Designing a nanobody against a Murdochiella Asp23/Gls24 family protein

The surface our binder covers is made of a helix, neighbouring strands and nearby loops. It belongs to an Asp23/Gls24 family envelope stress response protein from Murdochiella, and the sequence here may be just one domain. Every structure and binding effect we discuss is computed rather than measured.

The target: MKEFEGGRCLVSNRVIDQMLALRAAEVDGVLAVAGFDAESGTLRRGYERYIVTETENGELATELSIMVNKDRIIVQVVRDVQEAVCQEVEAVLGLACRRVNVHVL

The starting nanobody: QVQLQESGGGLVQPGGSLRLSCAASGSISSIFAMGWYRQTPGNQRELVATIIRGRRTKYADSLKGRFTISRENAENTVYLQMNSLKPEDTAIYYCKYMLFTGSKLLEGYWGQGTQVTVSS

The two are predicted to dock like this:
């Protein structure tokens, strides 16, 4: 188990992943977040294939996969997700955002 | 190939002022945010101020009114004007740019830091 300040950080990974997935799902134009059940607000079994989060030296990097509403400009929705997730990392987790990688399915 | 260069740090007496600058060079893609963080020994880095999408500013609550973030309109340079400096402002100040790279990635880049020391 690792602590965020350069120690071990393992216990909170699922909670972090759920929080980031929820924030991504709230972005206008996002139809779905892979591995996340928006109705229940919880992660699905096997979510680790789609949501990968790492913490190191007070920084957080994350990778998410989303489906975008076909009525929307994909690049703009992706950037909105990246912005929202990055701000969530800093505002709620108190970690510096190192990287947000967003795949579109 | 993004390189960030901080300048303007140094030693100043309480109540004094400093202006930090951070110039970005290299292959500068679309900028999401430009900002300043600071770090004291034994503590994690804390946000000082950021400009988001070139216009929206955010400050740490305790620093609002004393510090002002700004940018050059035509340049990839961000500034931090620090007024009414107090000993507790002593820290290493880092600039950070967040850039959109390609269609999938938002990524942060840090400068090497500049020391600010507020002491009699």
């Amino acid at each position: 188990m690792k602590e965020f300040e350069g120690g071990r950080c393992l216990v909170s990974n699922r909670v972090i992943d759920q929080m980031l997935a929820l924030r991504a799902a709230e972005v206008d134009g996002v139809l779905a977040v892979a591995g996340f059940d928006a109705e229940s607000g919880t992660l699905r079994r096997g979510y680790e294939r789609y949501i990968v989060t790492e913490t190191e030296n007070g920084e957080l990097a994350t990778e998410l996969s989303i489906m975008v509403n076909k009525d929307r400009i994909i690049v703009q929705v992706v950037r909105d997700v990246q912005e929202a997730v990055c701000q969530e990392v800093e505002a709620v987790l108190g970690l510096a955002c190192r990287r947000v990688n967003v795949h579109v399915l | 190939q993004v390189q960030l260069q901080e300048s303007g740090g140094g030693l100043v007496q309480p109540g004094g002022s400093l202006r930090l600058s951070c110039a970005a060079s290299g292959s500068i893609s679309s900028i999401f945010a430009m900002g300043w963080y600071r770090q004291t020994p034994g503590n994690q880095r804390e946000l000082v101020a950021t400009i988001i999408r070139g216009r929206r500013t955010k400050y740490a609550d305790s620093l609002k009114g004393r510090f002002t973030i700004s940018r050059e309109n035509a340049e990839n340079t961000v500034y931090l004007q620090m007024n009414s400096l107090k000993p507790e402002d002593t820290a290493i100040y880092y600039c950070k740019y967040m850039l959109f790279t390609g269609s999938k990635l938002l990524e942060g880049y840090w400068g090497q830091g500049t020391q600010v020391t507020v002491s009699s």

Numbering is sequential along each chain, with no antibody scheme applied. Each variant is built on and compared with the best design so far, the reference. The starting nanobody is our first reference, and it cannot be placed on the target with confidence.

1. How would Phe100Met, in the binder's CDR3 loop, change engagement with the target? The phenylalanine has no reliable contacts to guide us. The prediction is weaker engagement. Methionine trades a rigid ring for a flexible chain, but the pose remains uncertain, so the cause is unknown.

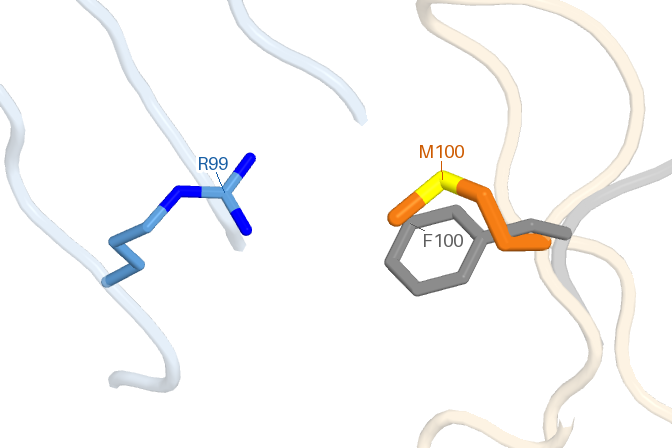
Phe100Met near target Arg99, with the old binder laid onto the new pose; the old side chain is gray, the new one orange and target residues blue. Here and below, any dashes link polar atoms that lie close in one sampled model; some don't hold up in repeat predictions, and the text doesn't count them.

2. True or false: Phe32Trp, which enlarges a CDR1 ring whose partners are unknown, would outperform the reference? False, it is predicted to underperform. Tryptophan needs more room, though we have no trustworthy pose to show whether that matters.

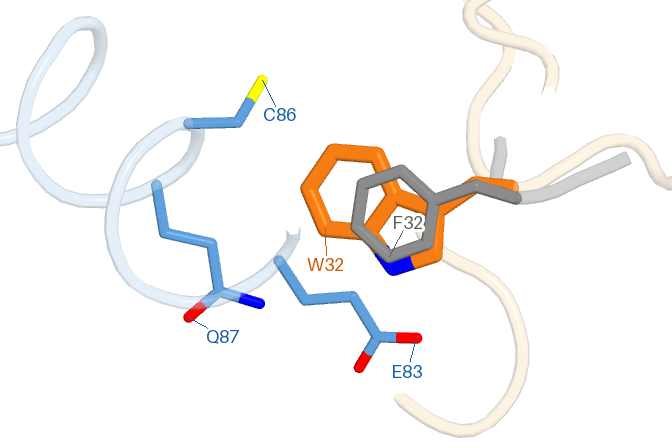
Phe32Trp with target Glu83, Cys86 and Gln87.

3. Does Leu106Met, at a CDR3 position with no established contacts, make a weaker or stronger partner? Weaker, it appears from the calculation. The side chain stays hydrophobic and loses its branch, and the binder's placement is still unresolved.

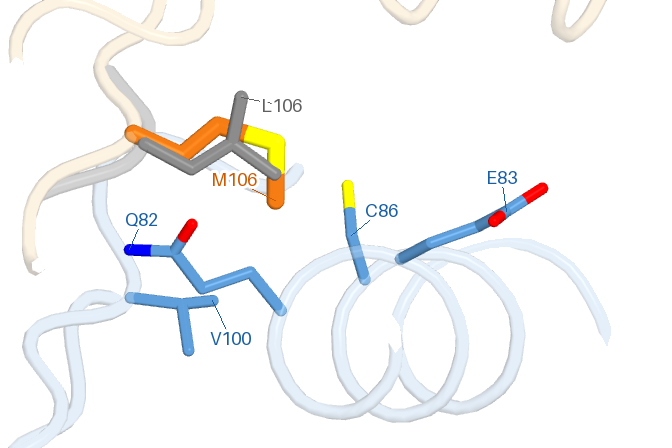
Leu106Met with target Gln82, Glu83, Cys86 and Val100.

4. Would Ser30Pro, replacing a CDR1 serine we cannot yet place, bind more weakly than the reference or more strongly? More weakly, by prediction. Proline removes a hydroxyl and restricts the backbone, and either could be the cost.

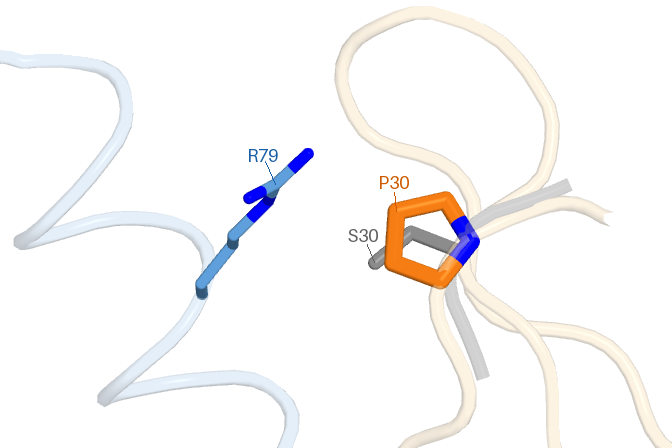
Ser30Pro with target Arg79.

5. What would Phe100Pro do to engagement, given that this CDR3 ring's contacts are still unknown? It is predicted to weaken it. No reliable pose emerges, but proline shares with methionine the lack of an aromatic ring.

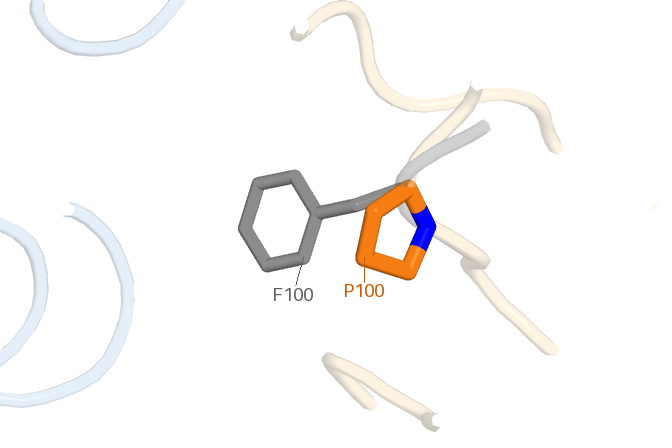
Phe100Pro, with the old binder laid onto the new pose and no target residue close enough to draw.

6. True or false: Phe32His, a smaller and more polar ring at that unplaced CDR1 position, would beat the reference? False, its computed binding is poorer. The pose stays uncertain, though with tryptophan also behind, we may infer that just any aromatic ring will not do.

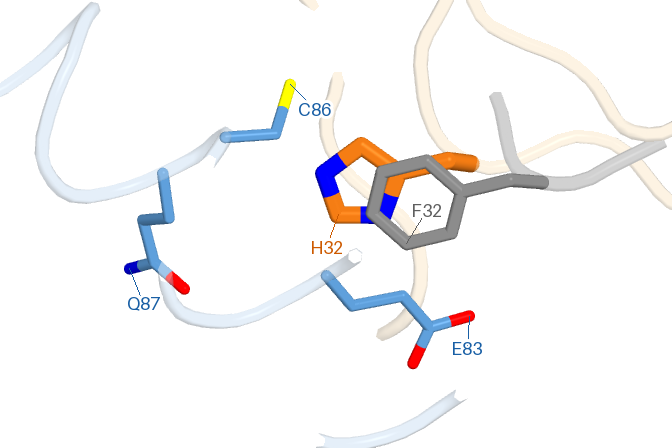
Phe32His with target Glu83, Cys86 and Gln87.

7. Is Gly108Ser, which adds a side chain to a CDR3 glycine with no known partner, a weaker or stronger binder? Weaker, the model suggests. Glycine allows backbone shapes that serine finds costly, but we have no dependable contacts to test that idea.

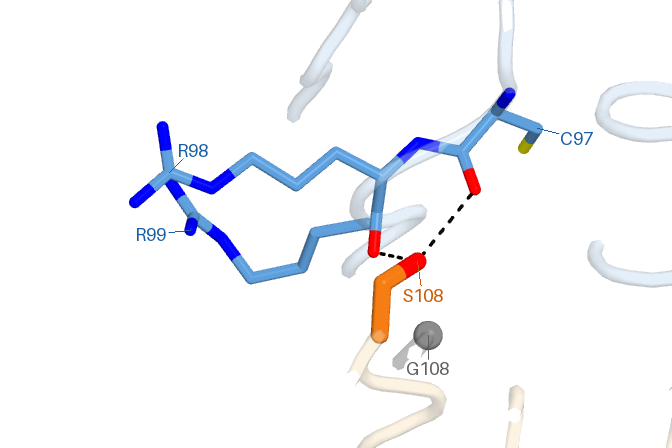
Gly108Ser with target Cys97, Arg98 and Arg99.

8. Would Ser30Gly, removing the side chain of the unplaced CDR1 serine, weaken binding or strengthen it? The expected result is weaker binding, again with no settled pose. Glycine loosens a backbone and proline stiffens it, yet both fall behind, so the missing hydroxyl is a plausible common cause.

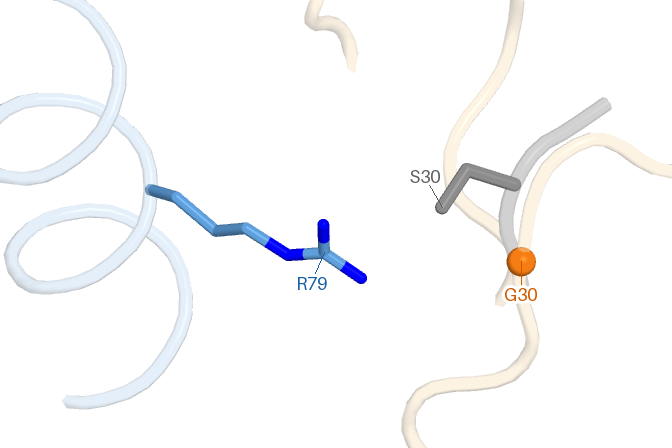
Ser30Gly with target Arg79.

9. How would Leu106Asn, putting a polar amide at a CDR3 site of unknown contacts, change engagement? Modelled engagement weakens, and the placement stays doubtful. Since hydrophobic methionine also trails, leucine's shape may matter as well as its oiliness.

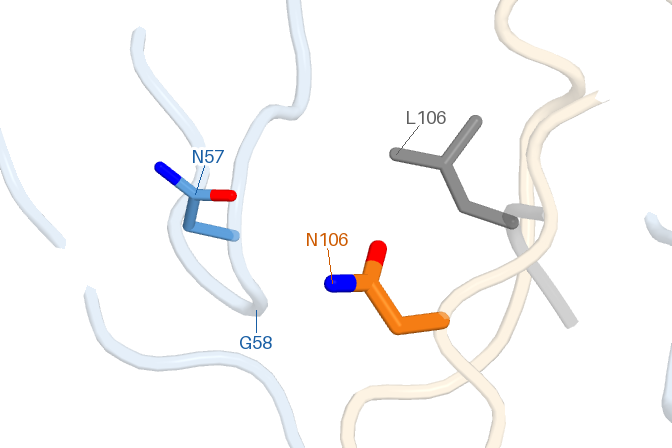
Leu106Asn near target Asn57 and Gly58, with the old binder laid onto the new pose.

10. True or false: Phe100Ile, a branched hydrocarbon in place of the unplaced CDR3 ring, would outperform the reference? False, it is predicted to do worse. We still lack a pose, but methionine, proline and isoleucine together suggest that hydrophobicity alone cannot replace the flat ring.

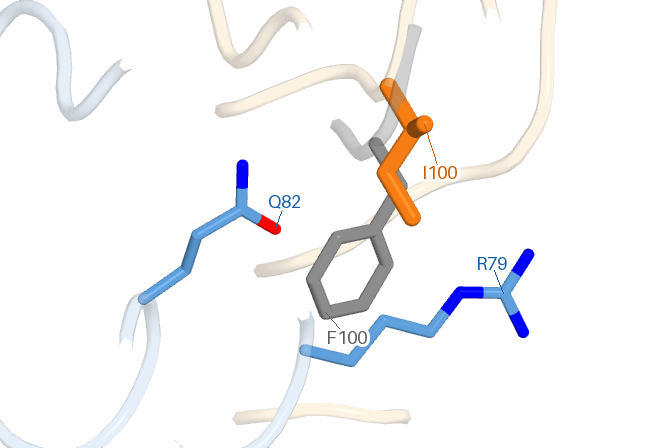
Phe100Ile with target Arg79 and Gln82.

11. Does Glu107Tyr, swapping an acid with no assigned partner for an aromatic ring in CDR3, give a weaker or stronger binder? Weaker, according to the prediction. Charge and bulk both change, and no credible contacts separate the two. Our reference is still the starting nanobody.

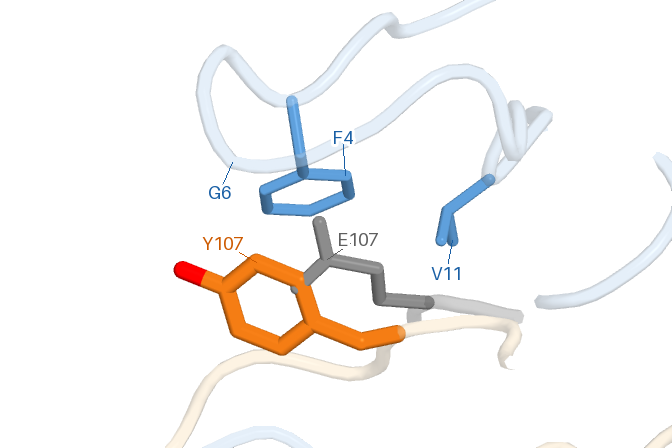
Glu107Tyr near target Phe4, Gly6 and Val11, with the old binder laid onto the new pose.

12. Would Lys58Arg, replacing a CDR2 lysine with no reliable contacts, bind more weakly or more strongly? More strongly, by prediction, and it becomes the reference. The binder now takes a confident pose, with the arginine just grazing Ala91 on the target's helix. Arginine keeps the charge and offers a broader, flatter tip, but so light a touch hardly explains the gain.

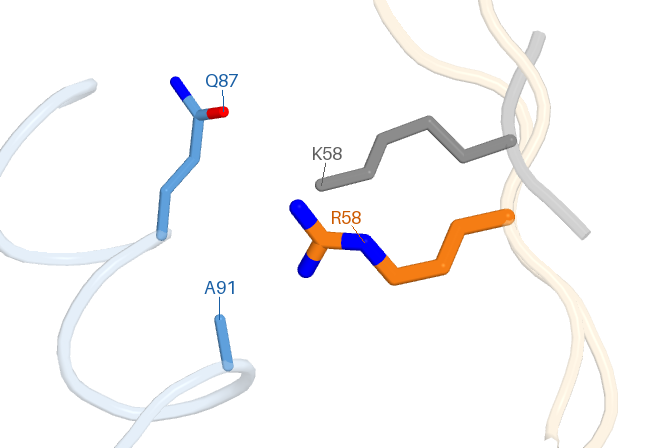
Lys58Arg with target Gln87 and Ala91.

13. Lys104, in CDR3, hydrogen-bonds through its backbone to target Gln82 and to the backbone of target Val102. How would Lys104Gly change engagement? It is predicted to strengthen it, and we carry the glycine forward. The Gln82 bond survives, while the Val102 bond goes, as does one between binder Tyr37 and target Glu90. In exchange, binder Ile52 meets target Gln87, binder Met98 meets target Cys86, and binder Glu107 lies against target Arg99. The lysine's contacts came from its backbone, so shedding the side chain may cost little and let the loop settle more snugly.

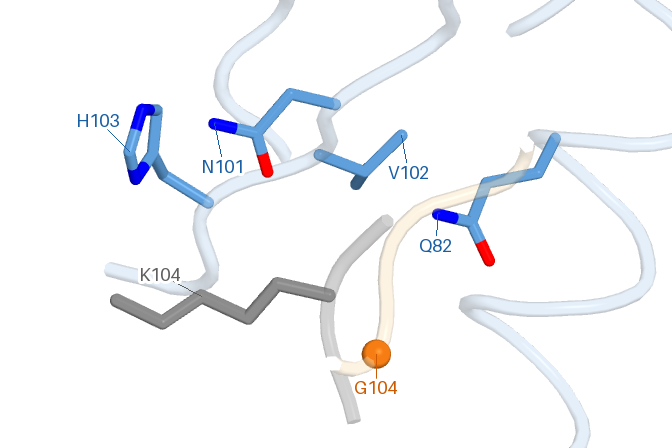
Lys104Gly with target Gln82, Asn101, Val102 and His103.

14. Next along CDR3, Leu105 rests against Arg99 and Asn101 on a target strand. True or false: Leu105Pro would outperform the reference? True, and by a large predicted margin, so it is our new reference. Proline keeps the same partners, while binder Arg58 now sits against target Ala91 and the backbone of binder Gly102 hydrogen-bonds to target Arg79. Because the new contacts arise elsewhere, the likely reason is that proline holds the loop in a shape that suits the site.

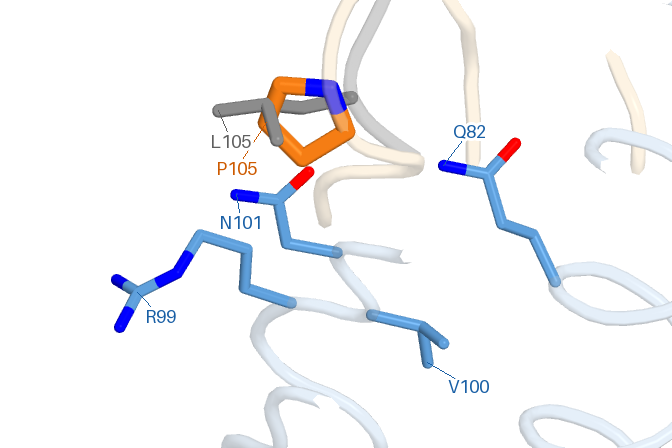
Leu105Pro with target Gln82, Arg99, Val100 and Asn101.

15. With Pro105 lying against target Arg99 and Asn101, is Pro105Phe a weaker or stronger partner? Far weaker, the calculation indicates. Phenylalanine touches the same residues, but the pose shifts. Binder Ser30 and Gly102 lose their hydrogen bonds to target Arg79, and binder Arg58 loses its packing with target Ala91. Leucine and phenylalanine are both bulkier than proline and lack its backbone restraint, which suggests that this position rewards a compact, rigid residue.

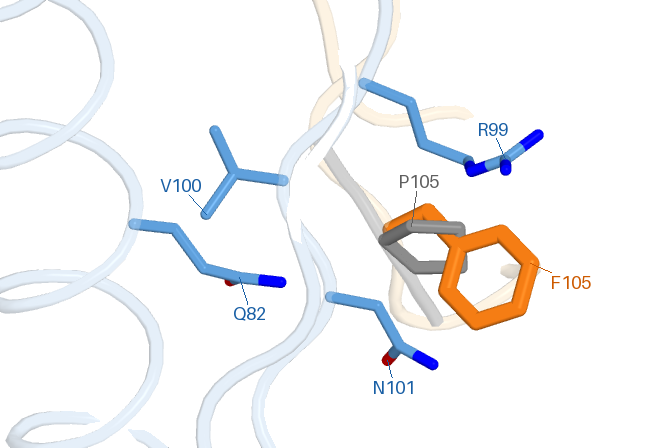
Pro105Phe with target Gln82, Arg99, Val100 and Asn101.

16. Lys96, at the base of CDR3, forms a salt bridge with target Glu90 and hydrogen-bonds to the backbone of target Cys97. Would Lys96His bind more weakly or more strongly? More weakly, the model predicts. Histidine keeps the Cys97 bond but loses the salt bridge, and binder Ser29 loses its hydrogen bond to target Arg79. A shorter, mostly uncharged side chain is probably a poor match for the glutamate.

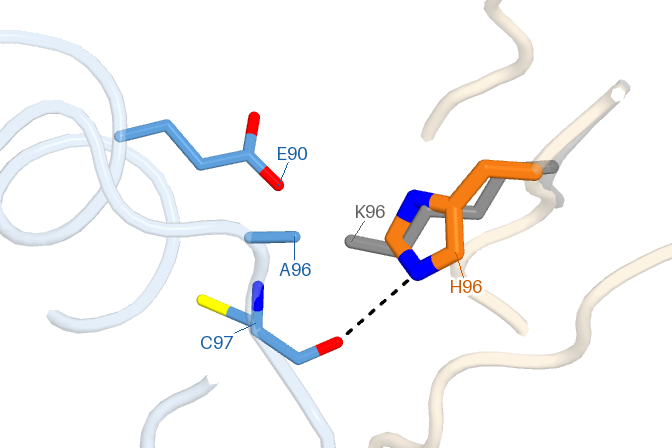
Lys96His with target Glu90, Ala96 and Cys97.

17. How would Lys96Arg change engagement, at that same link to target Glu90 and Cys97? Predicted engagement weakens, so lysine stays. Arginine keeps both the salt bridge and the hydrogen bond, and the contacts therefore do not explain the drop. Taken with histidine, it suggests that the site prefers lysine's slim shape as well as its charge.

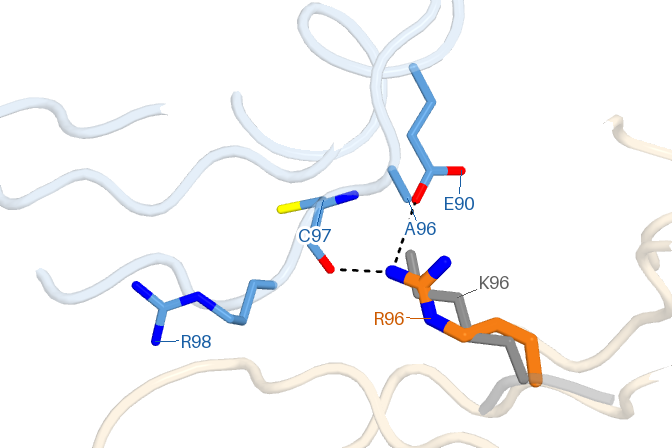
Lys96Arg with target Glu90, Ala96, Cys97 and Arg98.

18. Arg53, in CDR2, forms a salt bridge with Glu83 on the target's helix. True or false: Arg53Gly would outperform the reference? False, it is expected to bind less well. Glycine makes no lasting contact with the target. Binder Tyr37 regains its hydrogen bond to target Glu90, but that apparently does not repay the lost charge pair.

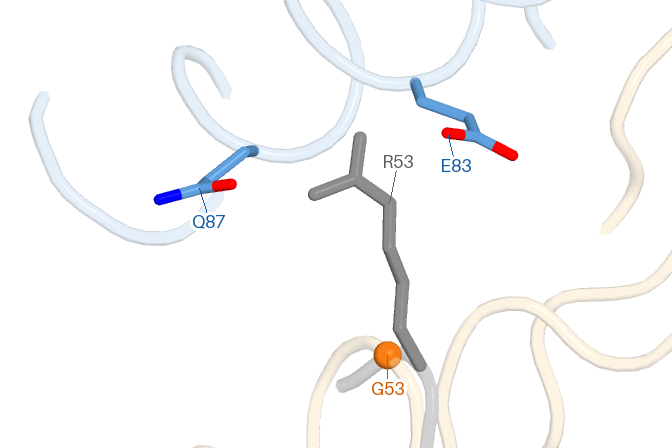
Arg53Gly with target Glu83 and Gln87.

The best design overall carries Lys58Arg, Lys104Gly and Leu105Pro. It has a confidently modelled interface and is predicted to bind far better than the start.

Its sequence: QVQLQESGGGLVQPGGSLRLSCAASGSISSIFAMGWYRQTPGNQRELVATIIRGRRTRYADSLKGRFTISRENAENTVYLQMNSLKPEDTAIYYCKYMLFTGSGPLEGYWGQGTQVTVSS

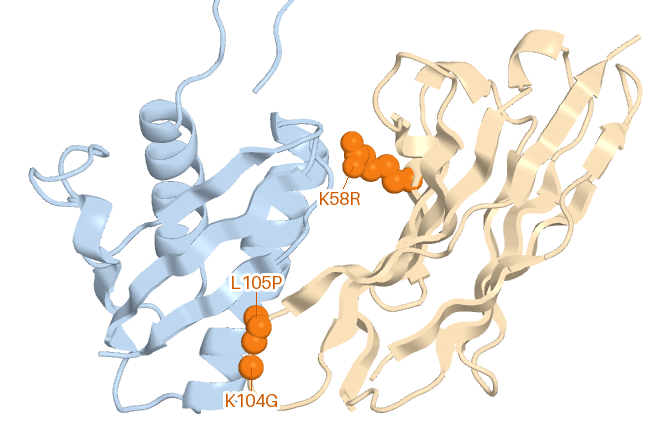
The final complex, with the target pale blue, the binder pale orange and side chains that differ from the start as orange spheres.

So what does this target want? Along its helix, the predictions favor hydrophobic side chains with charged and polar partners around them. Binder Phe32, Met98, Phe100 and Leu106 together cover target Arg79, Gln82, Glu83, Cys86 and Gln87, with binder Ile52 and Arg58 adding packing at target Gln87 and Ala91. The target's acids call for positive charges: binder Arg53 for Glu83, and binder Lys96 for Glu90. Target Arg79 takes hydrogen bonds from binder Ser29, Ser30 and the Gly102 backbone.

Along the strand and adjoining loop, the predictions favor a well-shaped CDR3 backbone. Binder Leu106 and Gly108 pair backbone to backbone with target Val100 and Arg98. Glycine suits binder position 104 and proline suits 105, where it lies against target Arg99 and Asn101. From the framework, binder Tyr37 and Trp110 cover target Ala96, and Trp110 also hydrogen-bonds to target Glu59.

The predictions argue against bulk at binder position 105, stripping the side chain from Arg53, and replacing Lys96, even with arginine. They also favor keeping binder Ser30, Phe32, Phe100, Leu106, Glu107 and Gly108, though that advice is less secure because those positions were varied only while the pose was uncertain.